# Side-chain replacements in a minibinder against a rhodanese domain-containing protein

Target, a rhodanese domain-containing protein from a Marinimicrobia bacterium: MGNAQTMQKISFEDMQIAIKNKESYIIINTLPEGEQFCLIFNSIHCSREEALINNHIRGTKQVKIIVYGRNSNDEKIYKKYQQLMQLGFLNVYVYMGGLFEWLLLQDIYGFDEFPTTQKQLDFLKYKPPQRLNVSLLEY

Starting 70-residue minibinder: SRAKAIKRFGKLSVKELIAELEQRANAARQVPKEDRPLFLVSFGIQRIVFEQKGSKEGVDLADRYIKEFQ

The two are predicted to dock like this:
Amino acid sequence: MGNAQTMQKISFEDMQIAIKNKESYIIINTLPEGEQFCLIFNSIHCSREEALINNHIRGTKQVKIIVYGRNSNDEKIYKKYQQLMQLGFLNVYVYMGGLFEWLLLQDIYGFDEFPTTQKQLDFLKYKPPQRLNVSLLEY
Amino acid sequence: SRAKAIKRFGKLSVKELIAELEQRANAARQVPKEDRPLFLVSFGIQRIVFEQKGSKEGVDLADRYIKEFQ
């Protein structure tokens, strides 16, 4: 049984609350450094993550941290969650839908409901990989 | 909210709404089955808007995609 089974998962509605209360949350992502162009609004660019986390390691570790990734299959979410828990942070949450779900919801309901730092209309760029068609994946 | 999505899609012409529907159906084909529920929500909202605009063609097309991706 891995620690992933104990992750505190939150909904897109919880994310909508968190981005409106940026003073109360540190929102970080697991996207590669070269893919930080479009992030969920009020989330931290990956270049700022280490400094912010290190600043809180020496304190009470009661800050609320939200982690999201590319999509629901992003394995880096689990690794980041485990790292934060091992550092002793008390309030770590995971938005499993990730940027893919957020952009799909933005496409349906609008930018104002699901804001991002930039507009990215091609939400398929972030889709989960297909697994049942292995021969195509080898291309 | 569903009401805001209906209002937003309602600003599109029938022709534009059909193009959006085709785009979303094509996108739905490219994602795993477990990620398709939000596309079904979108198709349902577009169907409502086609009904409001009196487009039988649009309603029938939306119904076909709903059936395809269920």

The site centred on a helical stretch of the target bearing hydrophobic L104, L105, I108 and Y109 beside acidic D107 and E113. Binder helix 1 lay against target I108, Y109 and E113, and helix 3 against target L104, L105 and I108. Helix 2 and the following loop reached target D107, F123, L124, K127 and P128.

All structures and effects on binding were computed predictions, not measurements. Each variant was built on and compared with the best design so far, called the baseline.

## 1. S42M

S42M, in binder helix 3, was predicted to bind about as well as the starting design and was not kept. Methionine rested against target I108 just as serine had, and binder R24 gained contact with target F123. The longer, more hydrophobic side chain itself found no new partner.

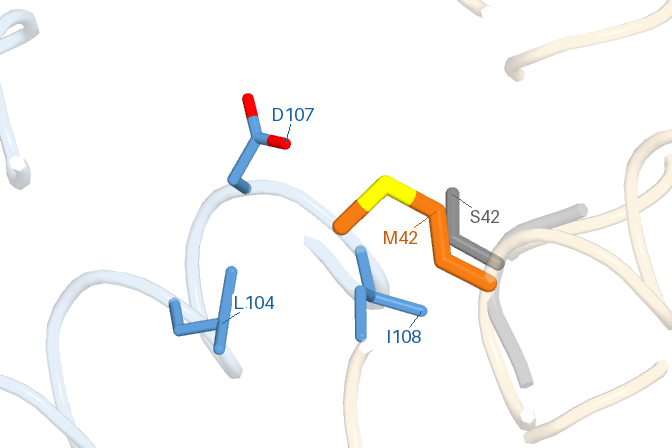
S42M beside target L104, D107 and I108, with the old side chain in gray, the new one in orange and target residues in blue. Dashes in these pictures mark polar contacts in a single prediction; the text goes by what most predictions agree on, which may be fewer bonds.

## 2. R2N + A5I

Predicted binding was far worse with R2N + A5I in helix 1, and the binder could not be placed reliably. Binder R2 had only grazed target Y109, whereas A5 had sat against target I108 and Y109. Branched isoleucine may have been too bulky there, although the replacements were not tested separately.

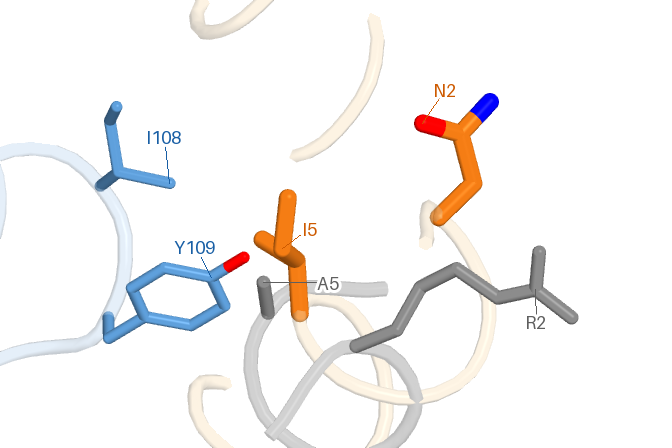
R2N + A5I with target I108 and Y109.

## 3. L38K

The helix 3 variant L38K was predicted to bind far worse. Binder L38 had nestled against target L104 and L105, and with lysine no dependable complex emerged. A charged amine was probably costly to bury against these leucines.

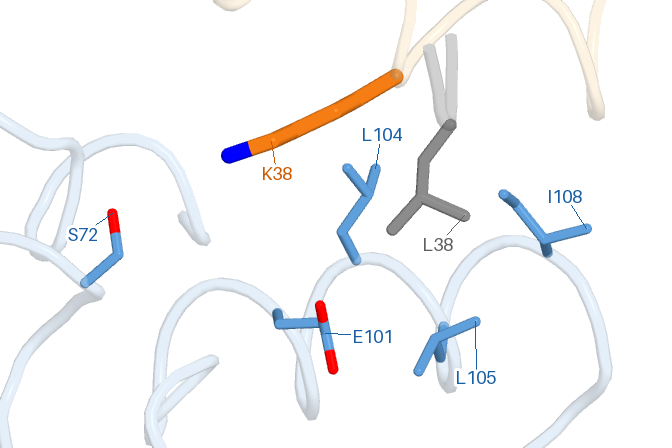
L38K overlaid on the baseline pose, with target S72, E101, L104, L105 and I108.

## 4. L38E

L38E also made predicted binding far worse, leaving the binder's position uncertain. Since opposite charges fared alike, the likely problem was the loss of a hydrophobic partner for target L104 and L105, whatever the sign of the charge.

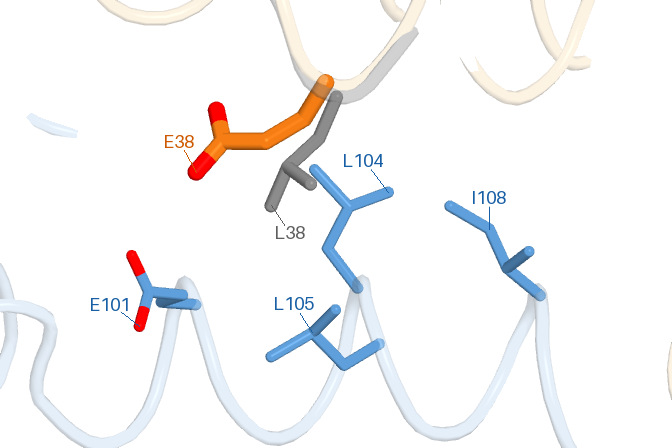
L38E overlaid on the baseline pose, with target E101, L104, L105 and I108.

## 5. K4L + R8F

With K4L + R8F in helix 1, the design was predicted to bind far worse and had no trustworthy placement. Binder K4 had formed a salt bridge with target E113, and R8 had hydrogen-bonded to the backbone of target D107 and I108. Neither hydrophobic replacement could supply such bonds, but their shares of the loss were unresolved.

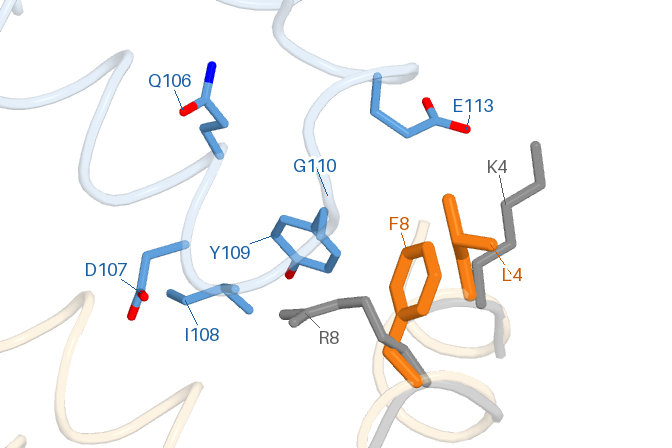
K4L + R8F overlaid on the baseline pose, with target Q106, D107, I108, Y109, G110 and E113.

## 6. R8K

R8K was predicted to bind better and became the baseline. Lysine preserved the positive charge and the hydrogen bond to the backbone of target D107, while the bond to target I108 disappeared. The contacts suggested why lysine was tolerated but did not explain the improvement.

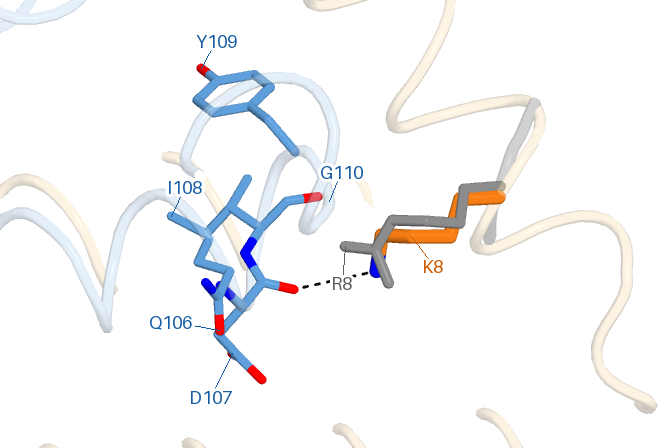
R8K with target Q106, D107, I108, Y109 and G110.

## 7. S1M

S1M, at the binder's N-terminus, improved predicted binding and was carried forward. Serine had made a hydrogen bond through its backbone to target E113, whereas methionine lay against target F12, Y109, E113 and F114. Its flexible, nonpolar side chain plausibly covered an aromatic patch beyond serine's reach.

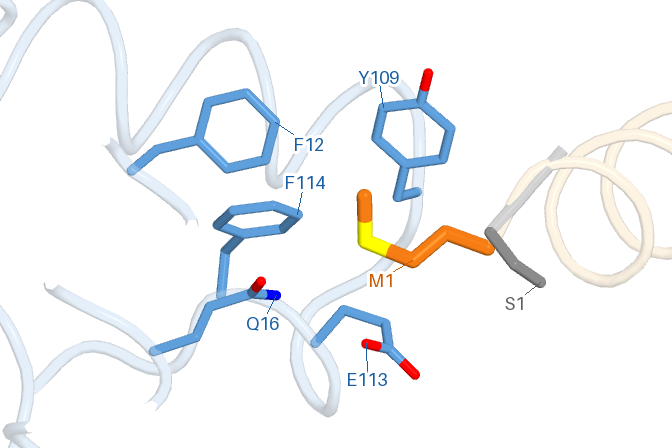
S1M with target F12, Q16, Y109, E113 and F114.

## 8. K8R + Q46M

Better binding was predicted for K8R + Q46M, which became the baseline. The restored arginine bonded to the backbone of target D107 and I108, as lysine by then also did, and additionally touched target G110. Binder L38 gained contact with target I108, while packing was lost between binder M1 and target F12 and between binder K4 and target E113.

Position 46, in helix 3, had no consistent target contact with either side chain. Because lysine had earlier outperformed arginine and Q46M was never tested alone, neither replacement could be given the credit.

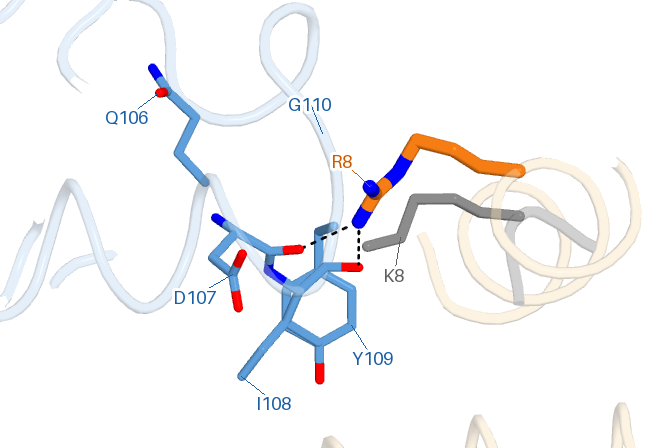
K8R with target Q106, D107, I108, Y109 and G110.

## 9. A27D

A27D, in helix 2, was predicted to bind far worse. Alanine had fitted against target F123 and L124, but aspartate retained only the latter. Contacts of binder R8 with target G110 and binder P32 with target P128 also vanished. A carboxylate probably suited this hydrophobic surface much less than a methyl group did.

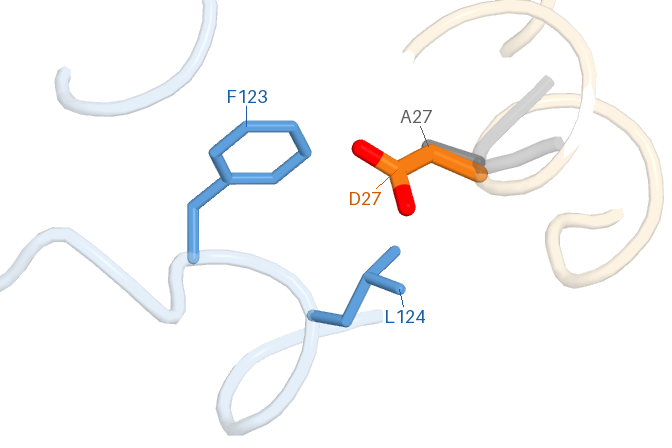
A27D with target F123 and L124.

## 10. F9H + A27K

Predicted binding fell sharply with F9H + A27K. In helix 1, binder F9 had brushed target D107 and I108, and histidine brushed only the latter. Binder K27 still met target F123 and L124.

Elsewhere, binder R24 gained a bond to the backbone of target D107 and binder V31 reached target F100, but binder E20 came close to the like-charged target D107. Binder R8 and L38 lost contact with target G110 and I108, respectively. A long, charged residue at position 27 may have shifted the interface, though F9H could also have contributed.

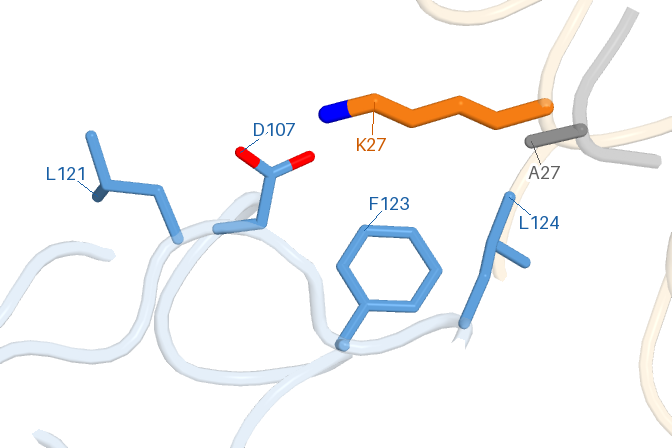
A27K with target D107, L121, F123 and L124.

## 11. A5W + R24N

The variant A5W + R24N was predicted to bind far worse, with no reliable arrangement of the two chains. In the baseline, binder A5 touched target Y109, and R24 in helix 2 formed a salt bridge with target D107. Crowding by tryptophan, loss of the charge pair, or both could have been responsible.

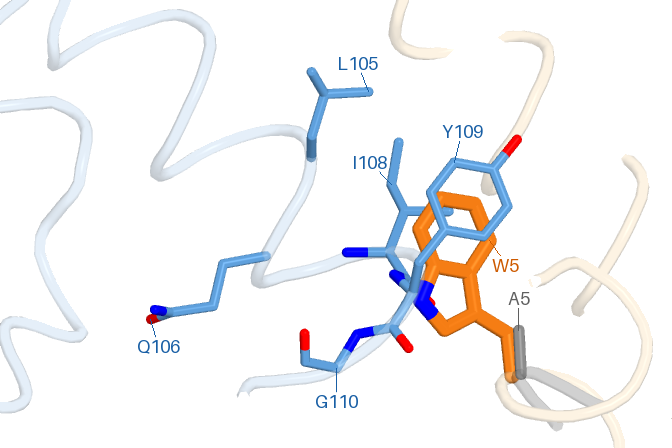
A5W overlaid on the baseline pose, with target L105, Q106, I108, Y109 and G110.

## 12. R8L

R8L alone gave far worse predicted binding and an ill-defined complex. Arginine had touched target G110 and donated hydrogen bonds to the backbone of target D107 and I108, which a leucine side chain cannot do. Together with the lysine and phenylalanine variants, this suggested that position 8 needed a positively charged hydrogen-bond donor.

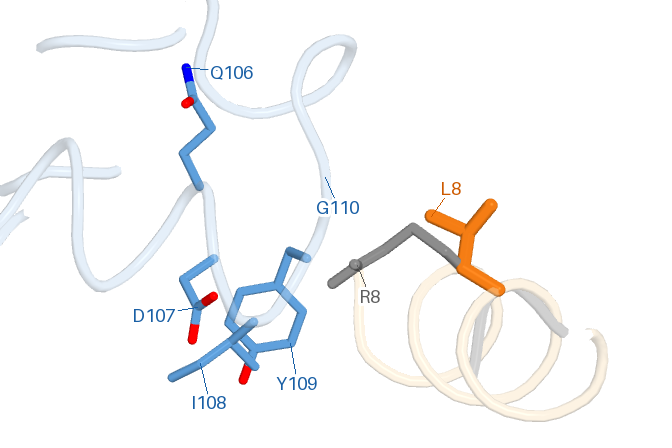
R8L overlaid on the baseline pose, with target Q106, D107, I108, Y109 and G110.

## 13. R2T + Q30L

R2T + Q30L left predicted binding essentially unchanged and was not adopted. Binder T2, like arginine, only skimmed target Y109. At position 30 in helix 2, leucine lost glutamine's contact with target L124, kept the backbone hydrogen bond to target K127 and added one to target Q130. Bonds made by the binder's backbone need no particular side chain, which may explain the tolerance.

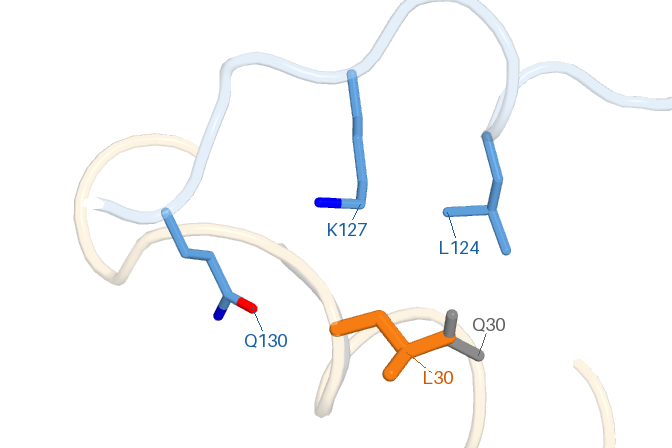
Q30L with target L124, K127 and Q130.

## 14. F39V

F39V, in helix 3, was predicted to bind worse. Phenylalanine had spanned target L104 and F123, whereas valine, apparently too short, made no lasting contact. Binder R8 also lost its bond to target D107 and its contact with target G110, and binder A27 parted from target F123. A new contact between binder P32 and target F100 evidently did not compensate.

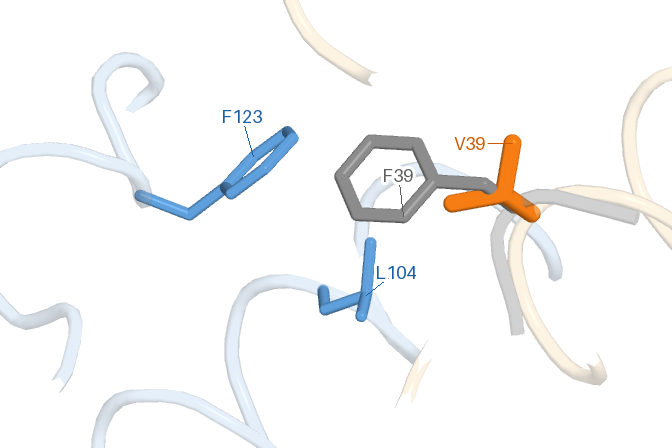
F39V with target L104 and F123.

## 15. M1K

Worse binding was predicted for M1K. Lysine still lay against target Y109 and F114 but lost methionine's contact with target E113, forming no salt bridge despite the opposite charges. The aromatic patch seemed to prefer an uncharged chain.

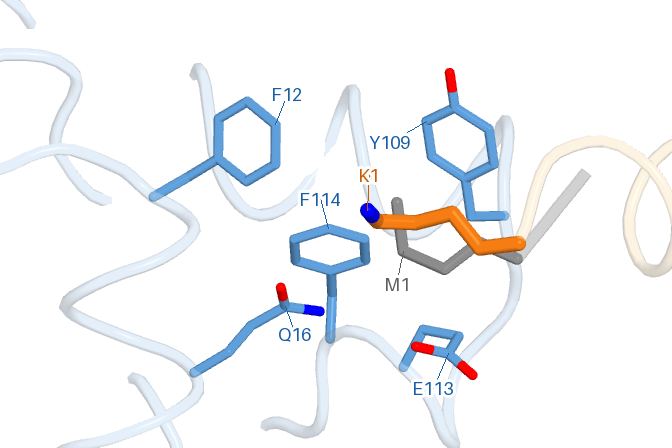
M1K with target F12, Q16, Y109, E113 and F114.

## 16. E20L + S42M

E20L + S42M was predicted to bind better, and both replacements were kept. Binder M42 touched target I108 as serine had, and position 20 in helix 2 had no persistent target contact before or after. Binder M1, K4 and A5 regained packing against target F12, E113 and I108, respectively, while binder D35 lost target F100 and binder L38 lost target I108.

Removing an acid that could approach target D107 may have helped. However, S42M had been neutral only in an earlier background, so the gain could not be assigned to E20L alone.

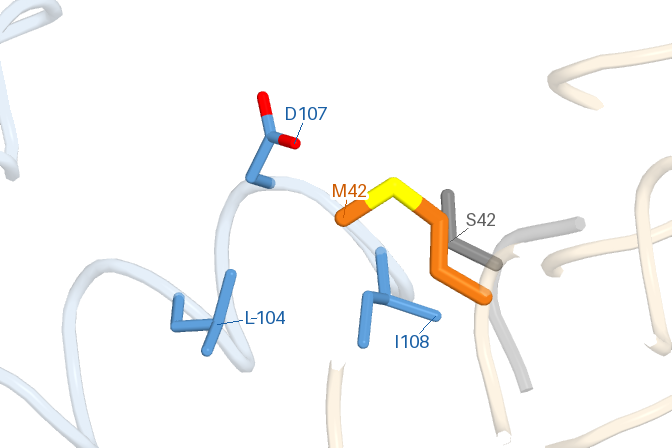
S42M with target L104, D107 and I108.

## 17. M1F + P32W

With M1F + P32W, the design was predicted to bind far worse. Binder F1 kept target Y109 and E113 but exchanged target F12 and F114 for Q16. In the loop after helix 2, proline had touched target P128 and Q130; tryptophan met target N73, P128, P129 and R131 and hydrogen-bonded to the backbone of target P129. Binder D35 also regained target F100.

The new contacts thus brought no net benefit. A poorer fit at the aromatic patch or the loss of proline's rigidity may have outweighed them.

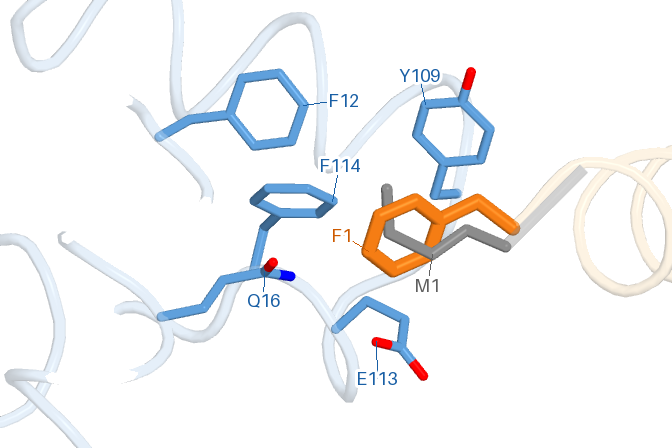
M1F with target F12, Q16, Y109, E113 and F114.

## The final design and the target's preferences

The best design was variant 16, which carried S1M + E20L + S42M + Q46M and was predicted to bind far better than the start.

Final sequence: MRAKAIKRFGKLSVKELIALLEQRANAARQVPKEDRPLFLVMFGIMRIVFEQKGSKEGVDLADRYIKEFQ

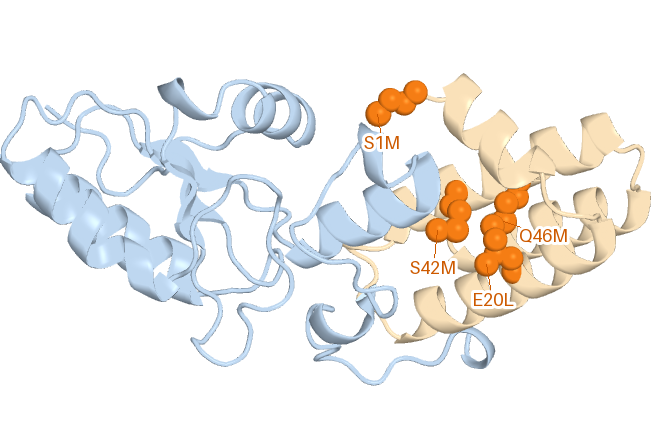
The final complex, with the target in pale blue, the binder in pale orange and side chains that differ from the start as orange spheres.

The predictions favored a hydrophobic centre, with binder L38 against target L104 and L105, a large residue such as F39 across target L104 and F123, and small A27 against target F123 and L124. Alanine also appeared suitable at binder position 5, though it was replaced only in pairs. At position 1, methionine suited the patch around target F12, Y109 and F114 better than serine or lysine did.

Around this centre, the predictions favored lysine or arginine at binder position 8, bonding to the target backbone at D107. Salt bridges from binder K4 to target E113 and binder R24 to target D107 persisted in the best design, although neither was tested alone. Binder positions 2, 30 and 42 tolerated some change, and L20 and M46 accompanied predicted gains without steady contacts of their own.

The changes to avoid, on these predictions, were charge at binder positions 27 or 38, a hydrophobic residue at 8 and a shorter one at 39. Paired replacements also cautioned, less firmly, against bulk at position 5 and aromatic rings at 1 and 32.